Minibinder mutations against an Acetobacteraceae BolA family transcriptional regulator

The binder covered a mostly helical face of its target, a BolA family transcriptional regulator from Acetobacteraceae, along with a neighbouring loop and strand. This surface mixed arginines, histidines and other polar residues with a few hydrophobic side chains.

Target sequence: MNNNSTRADRIREILERELAPTHLEIHDDSARHAHHASAKALGQGGETHFNVAVTSARFDGLGRIARHRLVNTLLAPEFESGLHALSLVLEAEESV

Starting sequence of the 72-residue minibinder: QMTEEEEAAALRKELIALVDRVVERARAGEGKALSEADRILLRNKRIQAAAGGGLDPEDLREFIELAREIGQ

Folding the sequences together gives this model.
């Protein structure tokens, strides 16, 4: 992992590699929260709030909890380094 | 009557208390042992609740349901 990469870059790289998504949106929402969270985010400054939407066949056959387990495990290092809010939409590719 | 932020704050407190209870019971051997994936999920959600923002009540209710199921 590149120590100079942004959190968004790291999240995208991990999710693309591990889930091969057909749809991936990553929005750094930290600026919208900065006016209230500046003192609370002293150690990181930014990159603390993300909205992530993933569609992947890797979720096929997985219940809701299993999808959350998988993604939270993949992104655990980011929570350790300052990710404070992660909103997830995790969709399977199954259509029928 | 309760605003969305007031509801979220209450749910964050509920989630923290629930996660702590689930983890403590497992540590004390008084319930189901937690897998590594379960511990990571619960820890991630506790971090988010303690940070005090960024999740709406629907997200928080979902994580409370997940934590309850894990602690069952």
């Amino acid at each position: 992992m590149n120590n100079n990469s942004t959190r968004a870059d790291r999240i995208r790289e991990i999710l693309e590699r591990e889930l091969a998504p057909t749809h991936l949106e990553i929005h750094d929402d930290s600026a919208r929260h900065a006016h209230h969270a500046s003192a609370k985010a002293l150690g990181q400054g930014g990159e603390t709030h993300f909205n992530v939407a993933v569609t992947s066949a890797r979720f096929d056959g997985l219940g809701r909890i299993a999808r959350h387990r998988l993604v939270n495990t993949l992104l655990a290092p980011e929570f350790e380094s300052g990710l404070h809010a992660l909103s997830l939409v995790l969709e399977a590719e199954e259509s029928v | 009557q309760m605003t969305e932020e007031e509801e979220a704050a209450a749910l964050r407190k509920e989630l923290i208390a629930l996660v702590d209870r689930v983890v403590e019971r497992a540590r004390a051997g008084e319930g189901k042992a937690l897998s590594e994936a379960d511990r990571i999920l619960l820890r991630n959600k506790r971090i988010q609740a303690a940070a005090g923002g960024g999740l709406d009540p629907e997200d928080l209710r979902e994580f409370i349901e997940l934590a309850r199921e894990i602690g069952q």

Every structure here was computed, and each gain, loss or lack of change was a prediction, not a measurement.

In the starting model, the binder's second helix supplied most of the interface. Its L41 rested against target H68 and N72, its N44 and Q48 formed hydrogen bonds near target F79, and its D38 and R43 formed salt bridges with target R69 and E80, respectively. The third helix lay over target R64, I65 and H68. Each candidate was a single mutation of the template, meaning the best design up to that point.

The first candidate carried E69M, in the binder's third helix, where the glutamate lay against target I65. Predicted affinity was essentially unchanged, and the mutation was not kept. Methionine met the same isoleucine, so offering a more hydrophobic side chain to this hydrophobic partner brought no evident benefit.

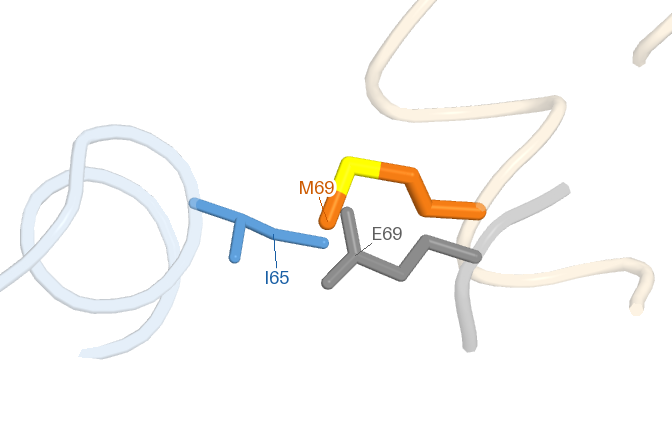
Binder mutation E69M beside target I65, with the old side chain in gray, the new one in orange and the target residue in blue. In every panel, a dashed line is a polar contact in that particular model; the text counts only contacts that most of the models share.

L55H changed a leucine in the loop between the second and third helices, which only grazed target L86. The mutation was predicted to impair binding, and leucine stayed. The candidate could not be placed reliably on the target, leaving its contacts unknown. A rigid histidine ring may have fitted the loop less well than the aliphatic leucine.

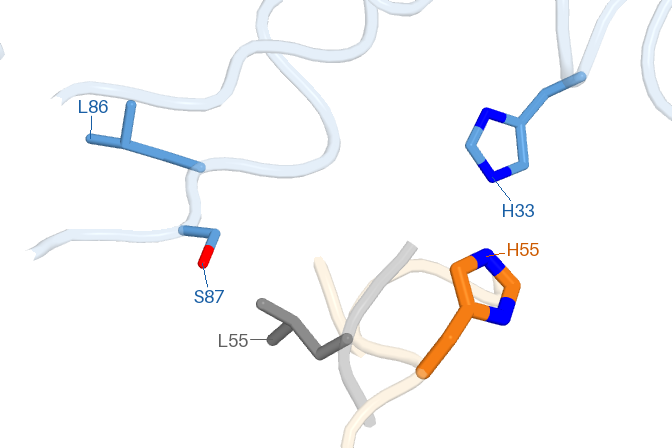
Binder mutation L55H, overlaid on the template's pose, with target H33, L86 and S87.

Q48I replaced a second-helix glutamine that nestled against target F79, H84, A85 and L86 and hydrogen-bonded to the L86 backbone. Predicted affinity was lower, so the template stood. No dependable bound arrangement emerged for this candidate. Isoleucine is shorter than glutamine and has no amide, which made the loss of the hydrogen bond to the target backbone a plausible cause.

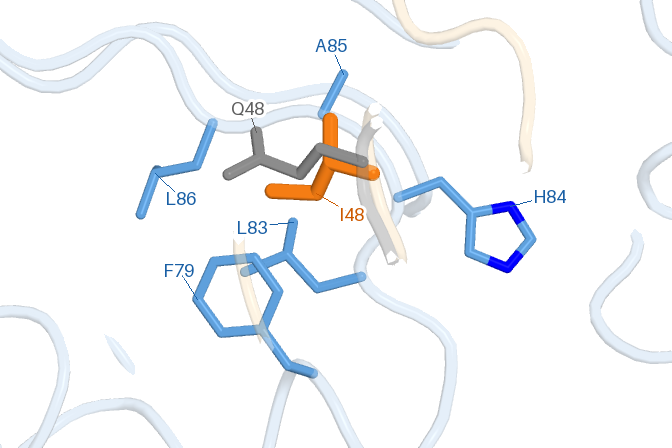
Binder mutation Q48I, overlaid on the template's pose, with target F79, L83, H84, A85 and L86.

M2L altered a methionine near the binder's N-terminus that had no consistent contact with the target. The predicted effect on binding was neutral, and methionine was retained. Leucine found no partner on the target either, as might be expected so far from the interface.

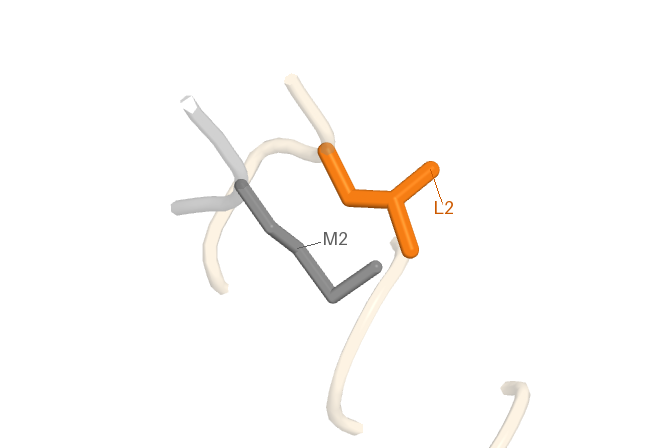
Binder mutation M2L, with no target residue near enough to be shown.

L66I exchanged a third-helix leucine, which sat against target I65 and H68, for its isomer. This was predicted to improve binding, and the candidate became the template. Isoleucine kept both partners, while packing appeared between binder I70 and target I65 and between binder D38 and target R69. Moving the side chain's branch closer to the backbone may have let the helices settle more closely on the target.

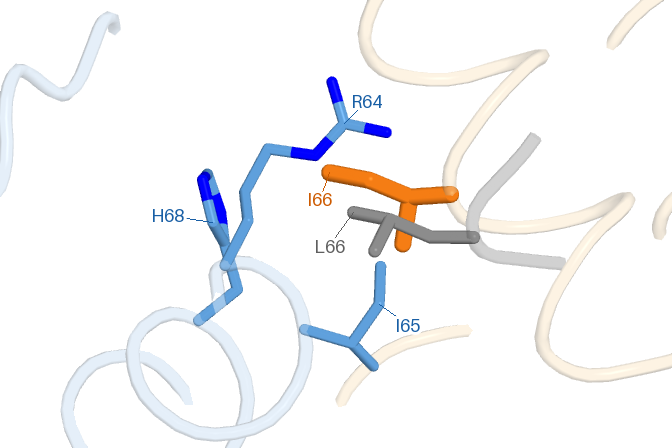
Binder mutation L66I with target R64, I65 and H68.

R25E reversed the charge of a first-helix arginine that made no lasting contact with the target. Predicted affinity stayed about level, and the mutation was not carried forward. The glutamate did not engage the target either. Elsewhere, binder I47 came to rest on target F79, but that extra contact brought no clear advantage.

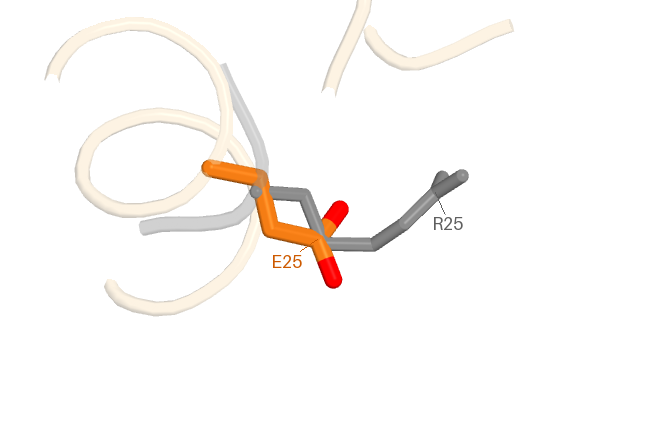
Binder mutation R25E, with no target residue within drawing range.

L41W put tryptophan in the middle of the second helix's binding face, where leucine fitted against target H68, R69 and N72. Predicted affinity was far lower, and the template kept its leucine. The modelling gave no trustworthy placement for this candidate. The likeliest explanation was steric: a site that held leucine among these target side chains probably had no room for an indole ring.

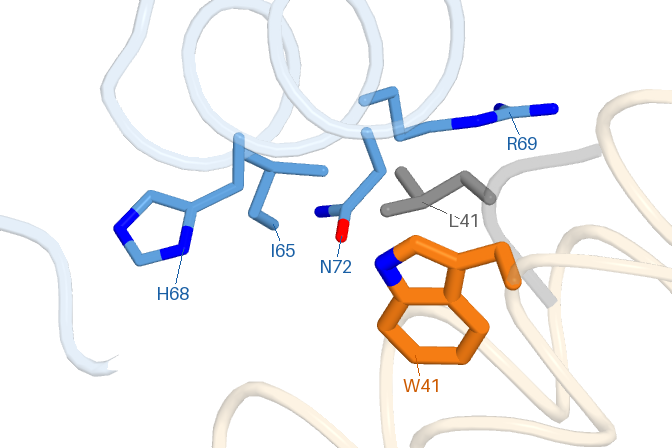
Binder mutation L41W with target I65, H68, R69 and N72.

I40S changed the adjacent isoleucine, which in the template lightly brushed target N72, T73 and A76. The mutation was predicted to impair binding and was dropped. Serine formed a hydrogen bond to target N72, and binder K45 gained one to target H68. However, the salt bridge from binder R43 to target E80 disappeared, as did the packing of binder D38 on target R69 and binder I70 on target I65. The isoleucine's bulk may have helped to seat the helix, in a way that new hydrogen bonds could not make up for.

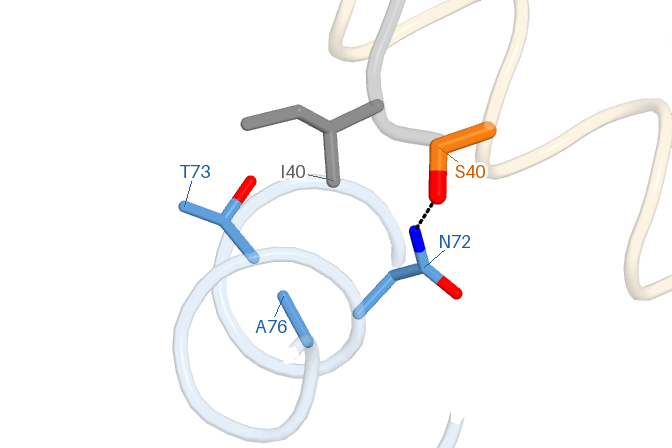
Binder mutation I40S with target N72, T73 and A76.

G54Q added a side chain to a loop glycine that made faint contact with target H33, H49 and A85. Predicted affinity fell, and glycine remained. The candidate's position on the target was too uncertain for contacts to be assigned. Glycine fits tight spaces and allows backbone angles that other residues resist, and either property could have mattered here.

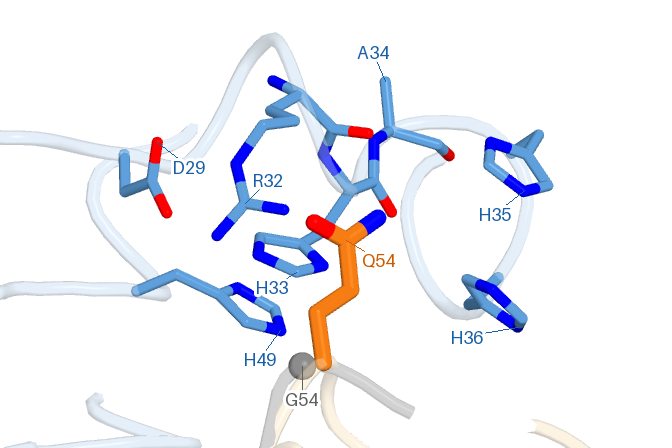
Binder mutation G54Q, overlaid on the template's pose, with target residues including H33, H36 and H49.

D59V replaced an aspartate early in the third helix that hydrogen-bonded to target S87. Predicted affinity was higher, and this candidate, which also carried L66I, took over as the template. Valine gave up the hydrogen bond and only skimmed S87, so the contacts alone did not explain the gain. One possibility was that partly burying a charged carboxylate had cost more than its hydrogen bond returned.

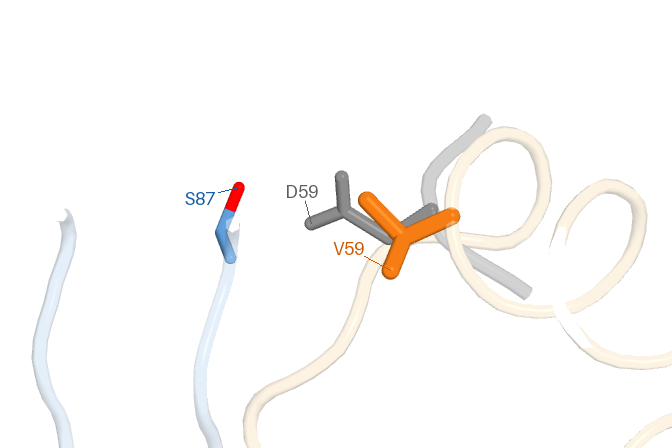
Binder mutation D59V with target S87.

K45Y changed a second-helix lysine that had only marginal contact with target H68 and N72. It was predicted to improve binding greatly, and it joined L66I and D59V in the template. Tyrosine touched the same residues just as lightly, and a salt bridge that the previous template had between binder E69 and target R64 was lost. Nothing in these contacts accounted for so large a gain. Removing a positive charge near the target's arginines may have helped, or the ring may have supported the binder's own packing.

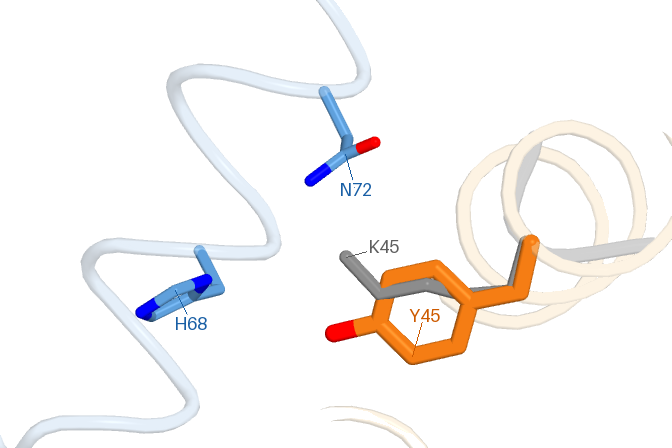
Binder mutation K45Y with target H68 and N72.

A28K placed lysine at a first-helix alanine with no persistent target contact. There was little change in predicted affinity, and the template was left alone. Lysine likewise stayed clear of the target, which suggested, together with R25E, that charge on this part of the binder mattered little.

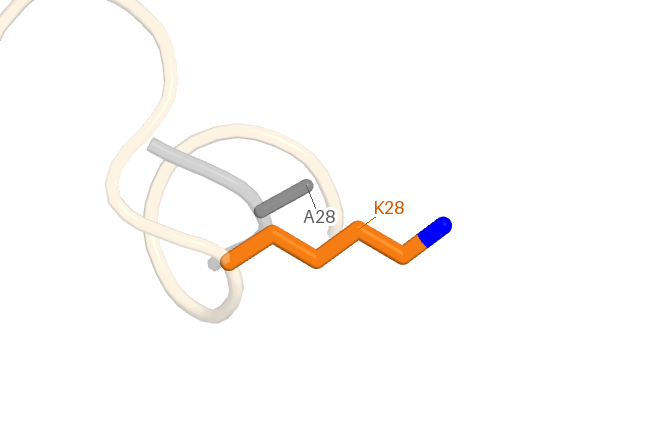
Binder mutation A28K, with no target residue close enough to appear.

E69D shortened the third-helix glutamate that leaned on target I65. Binding was predicted to be much the same, so glutamate was kept. Aspartate still reached I65. Since methionine had also been neutral in an earlier template, this contact seemed fairly indifferent to both length and charge.

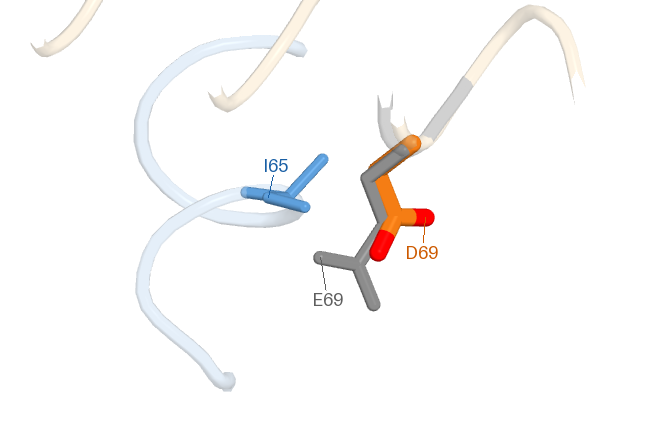
Binder mutation E69D with target I65.

G54Y put tyrosine at the loop glycine, which now lay at the fringe of target H33, H36, H49 and A85. The candidate had lower predicted affinity and was set aside. Tyrosine did pack against target H33, but the backbone of binder G53 lost its hydrogen bond to target H49. As with glutamine, a sizeable side chain here probably pushed the loop out of its preferred shape.

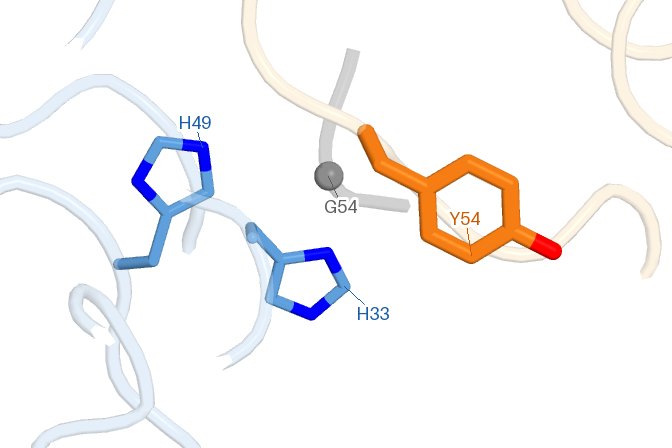
Binder mutation G54Y with target H33 and H49.

L55F altered the loop leucine, which in this template rested on target A85. The change was predicted to impair binding and was not adopted. Phenylalanine kept the A85 contact, but binder I47 no longer packed against target F79, and the hydrogen bond from binder G53 to target H49 was lost. Both a polar ring and a nonpolar one had now fared worse than leucine, pointing to shape more than polarity as the likely problem.

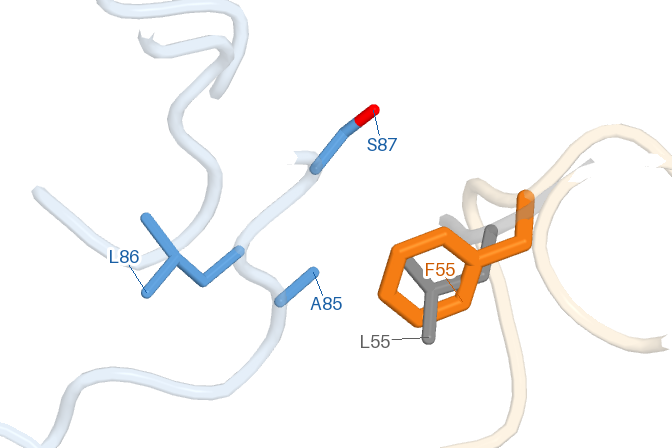
Binder mutation L55F with target A85, L86 and S87.

V59T swapped the third-helix valine, in glancing contact with target S87, for a polar residue of similar shape. Predicted affinity held roughly steady, and valine stayed. Threonine made the same slight contact, with no hydrogen bond to S87. The advantage over aspartate therefore seemed to lie in being uncharged or beta-branched, features that valine and threonine share.

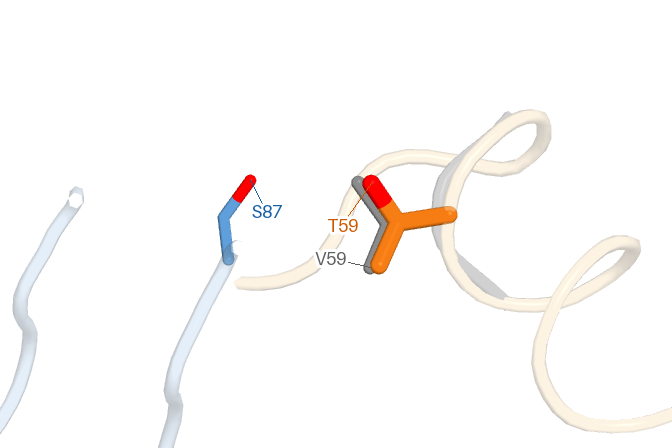
Binder mutation V59T with target S87.

The best design overall carried K45Y, D59V and L66I. Its predicted affinity was far higher than that of the starting design, and its interface was modelled with confidence.

Final sequence: QMTEEEEAAALRKELIALVDRVVERARAGEGKALSEADRILLRNYRIQAAAGGGLDPEVLREFIEIAREIGQ

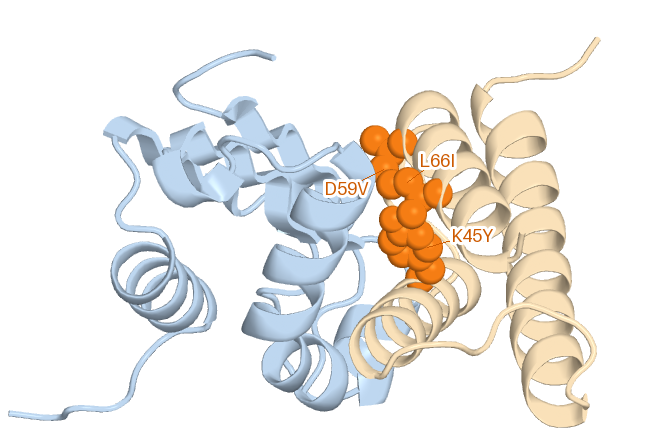
The whole final complex, with the target in pale blue, the binder in pale orange and the mutated side chains Y45, V59 and I66 as orange spheres.

Taken together, the predictions favored a binder whose second helix combined moderately sized aliphatic side chains with amides that reached the target backbone. Binder L41 fitted against target H68, R69 and N72, binder I40 against target T73, and binder Q48 hydrogen-bonded to the backbone of target L86. Tyrosine was strongly preferred to lysine at binder position 45. The final model also had binder N44 hydrogen-bonded to target N72, binder I47 on target F79, and salt bridges from binder D38 to target R69, binder R43 to target E80, and binder E62 and E65 to target R64, although no mutation tested these residues.

In the binder's third helix, the predictions favored isoleucine at 66, against target I65 and H68, and a small, uncharged, branched residue at 59. The connecting loop did best with G54 and L55, alongside the backbone hydrogen bond from binder G53 to target H49. Binder positions 2, 25, 28 and 69 tolerated the changes tried. The predictions argued against a bulky aromatic at 41, a small polar residue at 40, loss of the amide at 48, large side chains at 54, rings at 55 and aspartate at 59.